# A nanobody against a bacterial twin-arginine translocation pathway signal protein

An aspartate on one strand of the target places a negative charge beside an arginine, a threonine and a stretch of exposed loop backbone. The target is a bacterial protein annotated as a twin-arginine translocation pathway signal, and the binder is a nanobody. All structures and binding outcomes described here come from prediction, and none has been measured.

Target sequence: MRTNETIRRFFLSRRKFLAASAQLALGLLLSSPLDALSTPTDPHMLSFVHTHTGEQLEITYIPGRYPQTAKSQLKTFLRDYRTGDTHVIDPALMEILSRIQRISGSNGVYEVISGYRSPSTNAYLQRRSPKVAKDSLHMQGMAIDIRLTDVRTKELRDIARQLRSGGVGYYAKSDFLHLDTGHFRCW

Starting nanobody: EVQLVESGGGVVQPGGSLRLSCAASGSTLSFTSPAWYRQAPGKQRELVALILSTGATISADSVKGRFTISRVNAKDTVYLQMNSLRPEDTALYYCYMRGSRGGGTELYWGQGTLVTVSS

Here is the predicted structure of the unmutated complex.
Amino acid sequence: MRTNETIRRFFLSRRKFLAASAQLALGLLLSSPLDALSTPTDPHMLSFVHTHTGEQLEITYIPGRYPQTAKSQLKTFLRDYRTGDTHVIDPALMEILSRIQRISGSNGVYEVISGYRSPSTNAYLQRRSPKVAKDSLHMQGMAIDIRLTDVRTKELRDIARQLRSGGVGYYAKSDFLHLDTGHFRCW
Amino acid sequence: EVQLVESGGGVVQPGGSLRLSCAASGSTLSFTSPAWYRQAPGKQRELVALILSTGATISADSVKGRFTISRVNAKDTVYLQMNSLRPEDTALYYCYMRGSRGGGTELYWGQGTLVTVSS
């Protein structure tokens, strides 16, 4: 009991402490805005599994670059799994996911619940749930529904809100976060 | 209170095998994303193997073909079969499970079981 609780508390404390320490150190060491440190240049591995298709994808994301290989892989991976339809995927989605993973310190895998939705799929889902928007950004390849295997979804929400890079929808019971590249808004 | 209990760690020669097991106790929660992580001295904790919600498995490149994660039944017991062990596999191995509670997700970690690979 105490050993398991002590280890759990230690890990949670170390994670929160490291994040707070990094922010304080940046504030003390920099005379300029923190935005100089918010643009990482190093390649970043993003690992995905699609919860409906079982397909897996690993890409190396480089900030400011979006190679044709990654575009093609993401287009196929994030297709409407019900219809097979593909759509161009907004490259800003990968930037958002890369930043969330770096900030959270995750070594896990993004589980993708939904990517592109064709109009027919979106209409079908809308009839089954009033929470599905009529003009969803999923239909424009600008949204993704995810969870991260080693991070609480509530923590992902808090990180995503701090980025102010698009819409952030938190679905606690279904255990996923909606992210999009539209204007900043939260639900 | 949920508790993850690991077993099966120990000392083994290079090329040997071990089987780790992890069982949850104290709850009837439904668990997802069972995984094994490891941490060697002076290194960050890393994912070793994971069972995804689809039932598919993910393994780190360093252990592919040598380690197999599995889950017996829909219960909260998970295994890591480790074959062809190498000295660089020496680490503290942590069981991990993800569980849902009413208003959110909780993460559960075991205390760790030590695996030492040396001649």

Numbering is sequential along each chain and follows no antibody scheme. The nanobody's CDR3 loop meets the target's Asp175 and residues 147 to 153, while CDR2 lies against the target's Val49, Thr51 and Gln56. Each mutant is built on the best design so far and compared with it.

## The CDR3 site and the CDR2 face

Replacing arginine 98 with tyrosine and glycine 104 with tyrosine, both in CDR3, makes predicted affinity fall sharply. Arg98 forms a salt bridge with the target's Asp175 and hydrogen-bonds to Thr153 and the backbone of Leu148, Thr149 and Val151, despite the like charge of nearby Arg147. The binder's Gly104 only grazes the target. The mutant cannot be placed reliably, plausibly because tyrosine lacks arginine's charge and spread of hydrogen-bond donors.

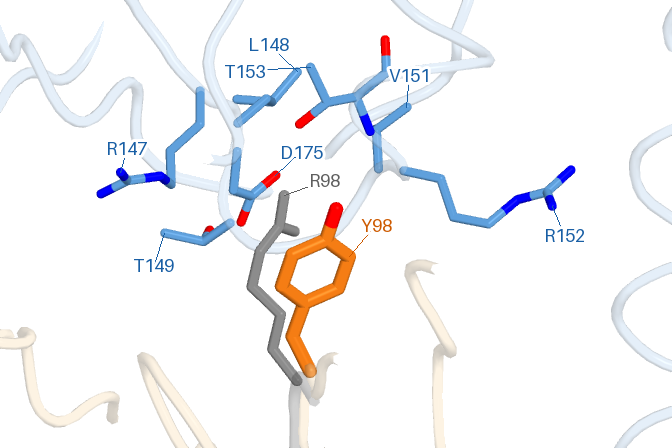
Arginine 98 to tyrosine, laid onto the earlier pose near the target's Arg147, Thr153 and Asp175, with the old side chain gray, the new one orange and target residues blue. Only one of the repeated predictions is pictured each time, with dashes for its possible hydrogen bonds; the discussion ignores those that don't recur across predictions.

With isoleucine 58 to tryptophan in CDR2 and glutamate 106 to tryptophan in CDR3, predicted affinity falls. Ile58 rests against the target's Gln56, and Trp58 also reaches Val49 and Val109. The binder's Trp106 loses the glutamate's faint contact with target Arg152. The pose shifts, bringing the binder's Asp61 near the target's Glu58, and this repulsion may offset the added packing.

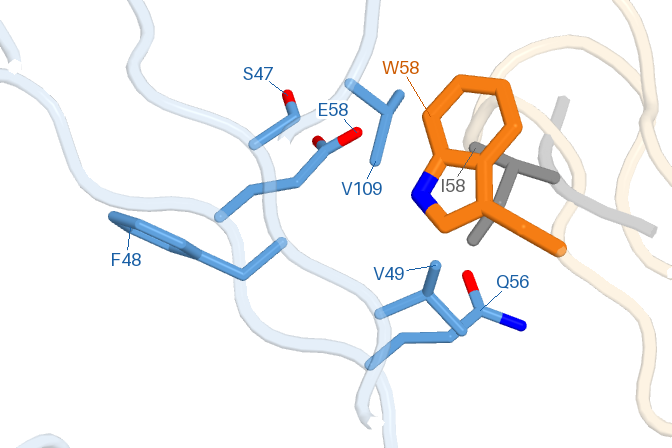
Isoleucine 58 to tryptophan, with the target's Val49, Gln56, Glu58 and Val109.

Predicted affinity rises with isoleucine 58 to tyrosine and, in CDR3, serine 100 to threonine, and both replacements are kept. Tyr58 extends from the target's Gln56 to Val49 and Val109, whose nonpolar side chains suit an aromatic ring. Thr100 leans against target Asp175, where serine has no lasting contact. Tryptophan covers the same residues as Tyr58, so that coverage alone does not explain the gain.

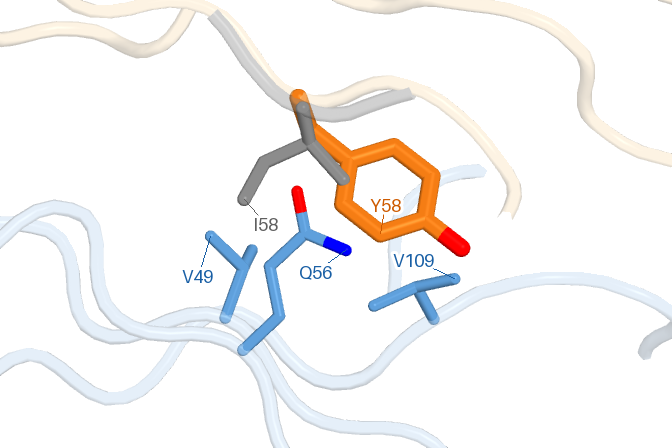
Isoleucine 58 to tyrosine, with the old binder laid onto the new pose beside the target's Val49, Gln56 and Val109.

The mutant combining tyrosine 58 to aspartate with threonine 105 to asparagine in CDR3 shows a steep fall in predicted affinity. Thr105 lies against the target's Arg152 and hydrogen-bonds to Asp175 and the Thr153 backbone. No reliable pose emerges for the mutant. Putting a charge beside the target's valines and reshaping that hydrogen-bonding side chain could each be responsible.

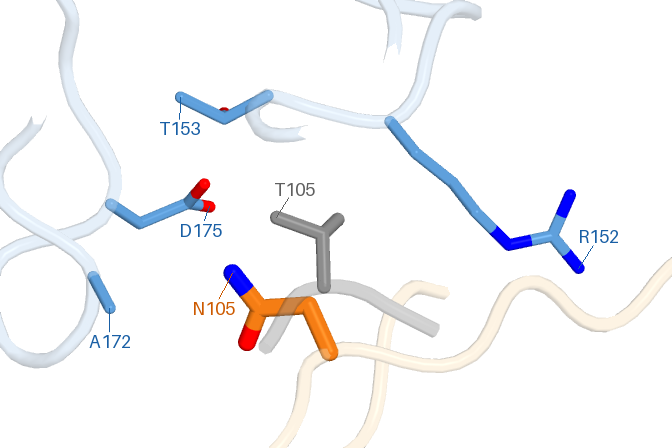
Threonine 105 to asparagine, laid onto the earlier pose near the target's Arg152, Thr153 and Asp175.

## CDR2 and the flanks of CDR3

Serine 53 to threonine in CDR2, together with glycine 104 to phenylalanine, leaves predicted affinity about the same. Either residue at 53 merely brushes the target's Arg147, and the binder's Phe104 finds no stable partner. Position 104 evidently has room for a ring, which points to the loss of Arg98 as the likelier problem in the first mutant.

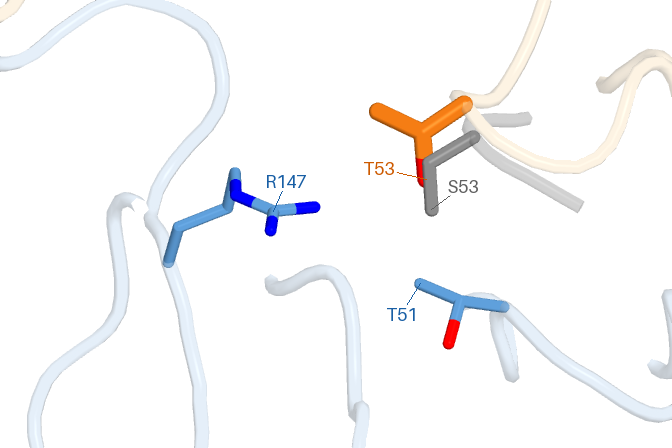
Serine 53 to threonine, with the target's Thr51 and Arg147.

Predicted affinity holds steady for leucine 107 to isoleucine in CDR3. Both side chains sit against the target's Val151 and Arg152, and isoleucine also reaches Asp150. This surface seems to accept either shape of aliphatic side chain, and the design keeps leucine.

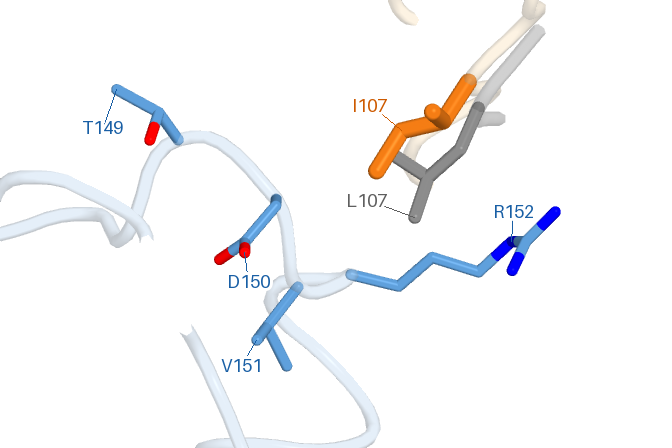
Leucine 107 to isoleucine, with the target's Asp150, Val151 and Arg152.

Two CDR2 replacements, threonine 57 to serine and serine 59 to threonine, make little difference to predicted affinity. Position 57 stays in only glancing contact with the target. Position 59 hydrogen-bonds to the target's Gln56 through its own backbone, which threonine does as readily as serine.

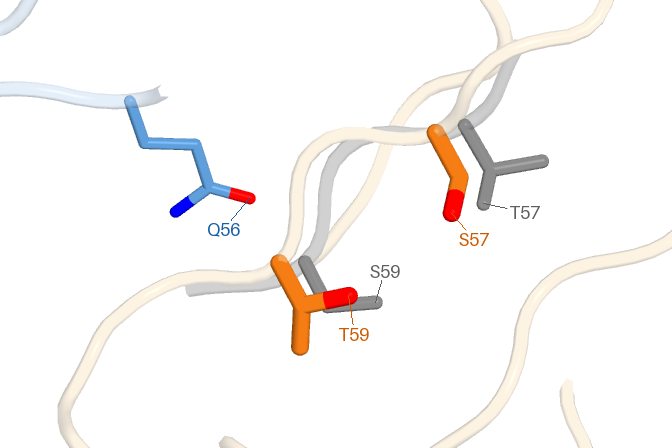
Serine 59 to threonine and threonine 57 to serine, with the target's Gln56.

Serine 53 to alanine with tyrosine 96 to asparagine in CDR3 gives essentially unchanged predicted affinity. Ala53 loses the faint contact with the target's Arg147. Tyr96 rests on target Thr149 and hydrogen-bonds to its backbone, whereas the shorter Asn96 hardly reaches it. New packing of the binder's Leu107 and Trp109 against target Asp150 may compensate.

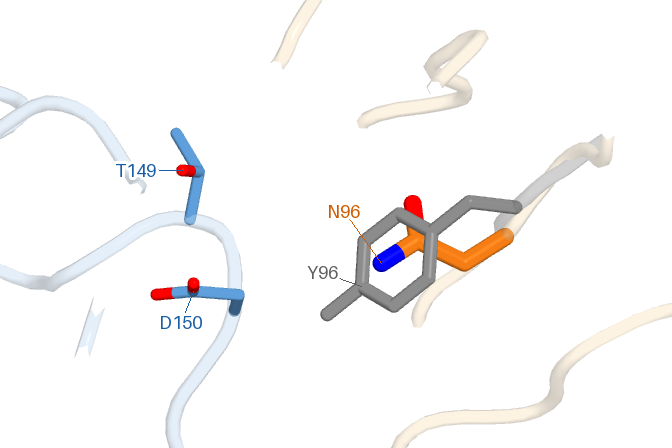
Tyrosine 96 to asparagine, with the target's Thr149 and Asp150.

## Around the target's Asp175, Gln56 and Arg147

Predicted affinity falls a long way when arginine 98 becomes lysine and threonine 105 becomes serine. Lys98 keeps the salt bridge to the target's Asp175 and the hydrogen bond to the Leu148 backbone, but loses those to Thr149, Val151 and Thr153. The binder's Ser105 keeps its hydrogen bonds but no longer rests on target Arg152, and the pose shifts. Preserving charge and hydroxyl is not enough, perhaps because lysine's amine cannot span the loop as a guanidinium group does.

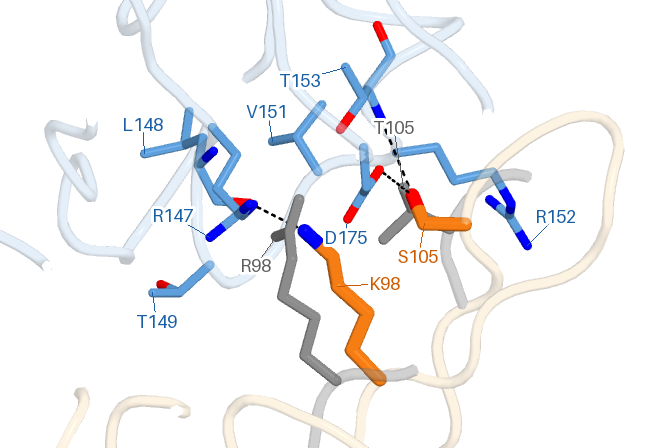
Arginine 98 to lysine and threonine 105 to serine, with the target's residues 147 to 149, 151 to 153 and Asp175.

Serine 59 to glutamine has no appreciable effect on predicted affinity. The binder's backbone hydrogen bond to the target's Gln56 persists, and the longer side chain adds no contact.

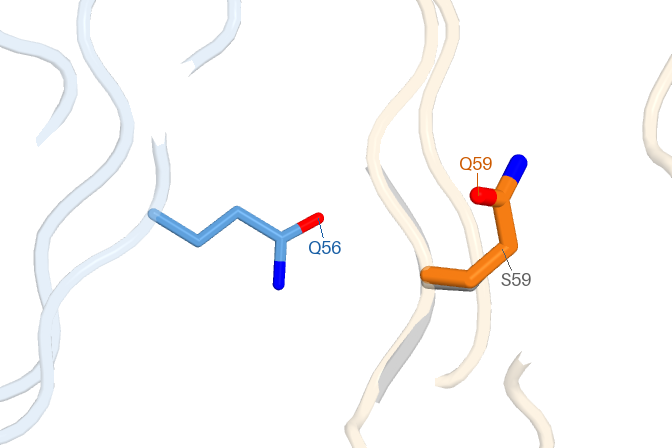
Serine 59 to glutamine, with the target's Gln56.

For serine 53 to proline, predicted affinity rises, and this mutant becomes the best design so far. Serine skims the target's Arg147, while proline makes no lasting contact. Elsewhere, the binder's Tyr37 and Tyr58 gain hydrogen bonds to target Asp150 and Glu58, respectively, while the binder's Thr54 lets go of target Thr51. Since threonine and alanine bring no gain in their mutants, proline may act by constraining the CDR2 backbone.

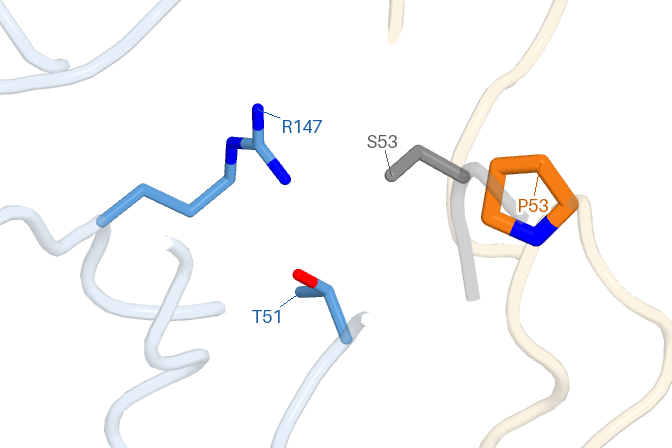
Serine 53 to proline, with the target's Thr51 and Arg147.

## CDR3 and the base of CDR2

Arginine 98 to methionine paired with threonine 105 to tyrosine causes a large fall in predicted affinity. Both original residues bond to the target's Asp175 and Thr153, and the mutant has no dependable pose. Methionine is long but uncharged and donates no hydrogen bonds, while tyrosine holds its hydroxyl much farther out than threonine does.

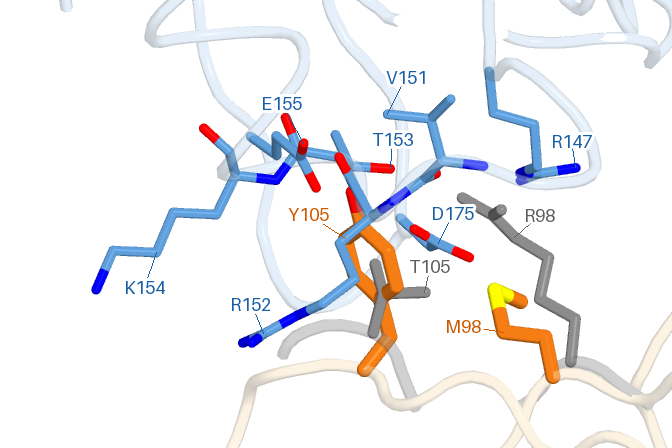
Arginine 98 to methionine and threonine 105 to tyrosine, laid onto the earlier pose near the target's Arg147, Thr153 and Asp175.

With leucine 50 to methionine in CDR2 and glycine 103 to phenylalanine in CDR3, predicted affinity falls steeply. Leu50 grazes the target's Thr149, whereas Met50 presses against it and Glu111. Position 103 touches the target only lightly with either residue, including at Tyr170 and Ala172. The hydrogen bonds from the binder's Tyr37 and Tyr58 disappear, and CDR3 may need glycine's flexibility, but the contacts do not fully explain so large a loss.

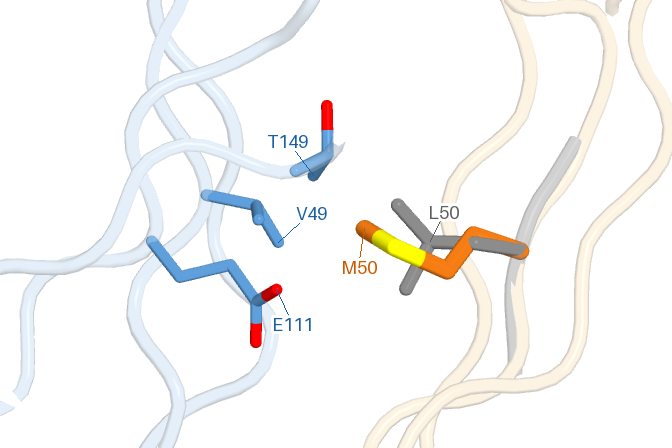
Leucine 50 to methionine, with the old binder laid onto the new pose beside the target's Val49, Glu111 and Thr149.

Predicted affinity falls greatly for arginine 98 to tyrosine combined with glycine 103 to tryptophan. The mutant cannot be docked with confidence. Removing the arginine's bonds to the target's Asp175 and loop backbone is a likely cause, although a bulky ring at the binder's position 103 may contribute.

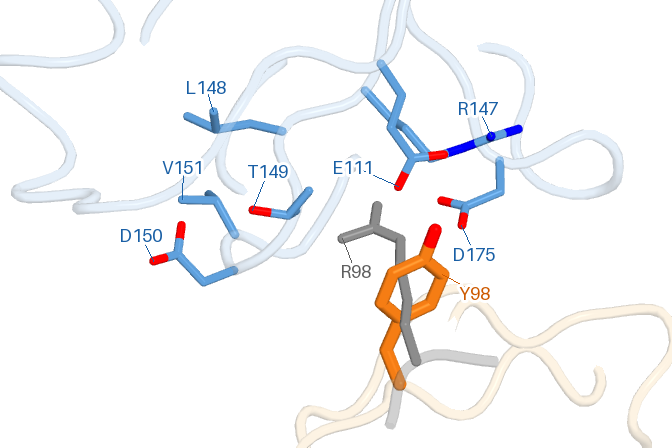
Arginine 98 to tyrosine, laid onto the earlier pose near the target's residues 147 to 151 and Asp175.

Leucine 50 to glycine with threonine 105 to valine brings a sharp fall in predicted affinity. Gly50 loses the light contact with the target's Thr149. Valine has threonine's shape without its hydroxyl, so it still touches target Asp175 but forms no hydrogen bond there or to Thr153. The bonds from the binder's Tyr37 and Tyr58 also vanish, and a new salt bridge from its Glu106 to target Arg152 does not make up the difference.

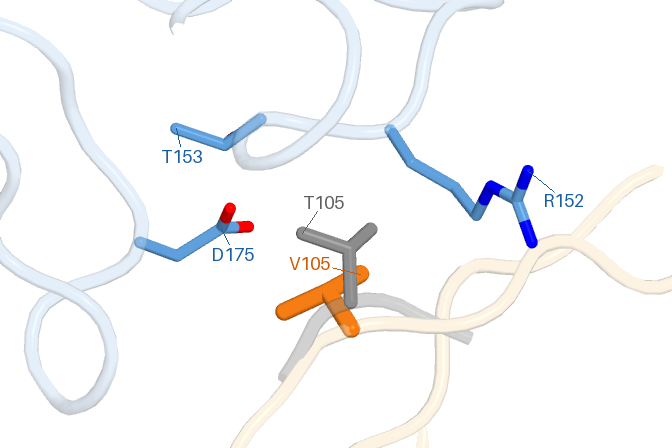
Threonine 105 to valine, with the target's Arg152, Thr153 and Asp175.

When serine 59 becomes tyrosine and threonine 105 becomes leucine, predicted affinity falls far below that of the best design so far. Tyr59 keeps the backbone bond to the target's Gln56, as the other residues tried there do. Leu105 rests against target Asp175 but loses threonine's hydrogen bonds and its contact with Arg152, making it the likelier cause.

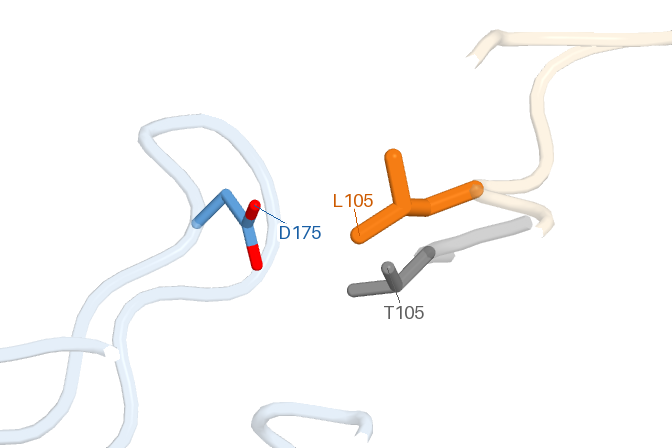
Threonine 105 to leucine, with the old binder laid onto the new pose beside the target's Asp175.

## CDR1 and the target's Glu111

Serine 33 to threonine and proline 34 to glutamine, both in CDR1, raise predicted affinity and are kept. Thr33 retains serine's hydrogen bond to the target's Glu111 and adds packing against it, plausibly through the extra methyl group. Neither residue at 34 makes lasting contact, while the binder's Tyr96 and Trp109 settle against target Asp150. The share due to each replacement is unknown.

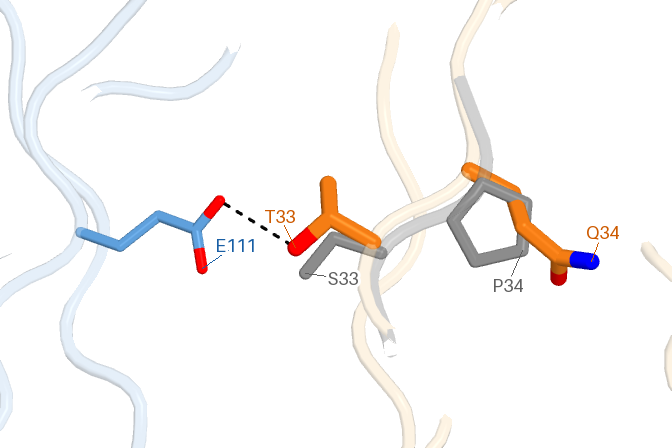
Serine 33 to threonine and proline 34 to glutamine, with the target's Glu111.

## The interface as a whole

The best design overall carries Thr33, Gln34, Pro53, Tyr58 and Thr100. Its interface is confidently modelled, and its predicted affinity is far above that of the starting nanobody.

Final sequence: EVQLVESGGGVVQPGGSLRLSCAASGSTLSFTTQAWYRQAPGKQRELVALILPTGATYSADSVKGRFTISRVNAKDTVYLQMNSLRPEDTALYYCYMRGTRGGGTELYWGQGTLVTVSS

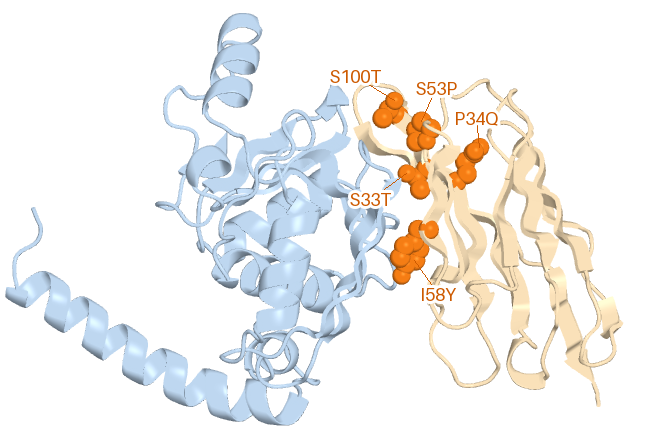
The final complex, with the target pale blue, the binder pale orange and side chains that differ from the start shown as orange spheres.

The predictions favor arginine at binder position 98, bridging the target's Asp175 and the loop backbone from Leu148 to Val151, and threonine at 105, offering a short hydroxyl-bearing side chain to Asp175 and Thr153. Every mutant altering either has much lower predicted affinity, although each also carries a second replacement.

Around this core, the models favor tyrosine at 58 over the target's Val49, Gln56 and Val109, threonine at 33 against Glu111, and threonine at 100 against Asp175, each gained as part of a pair. Proline at 53 helps on its own, apparently indirectly. Leucine and isoleucine serve equally at 107, and positions 57, 59, 96 and 104 tolerate some variation.

The predictions argue against relying on charge alone at 98, removing the hydroxyl at 105, or placing tryptophan or aspartate at 58. Leu50 and Gly103 are also best retained, although their separate effects remain unresolved.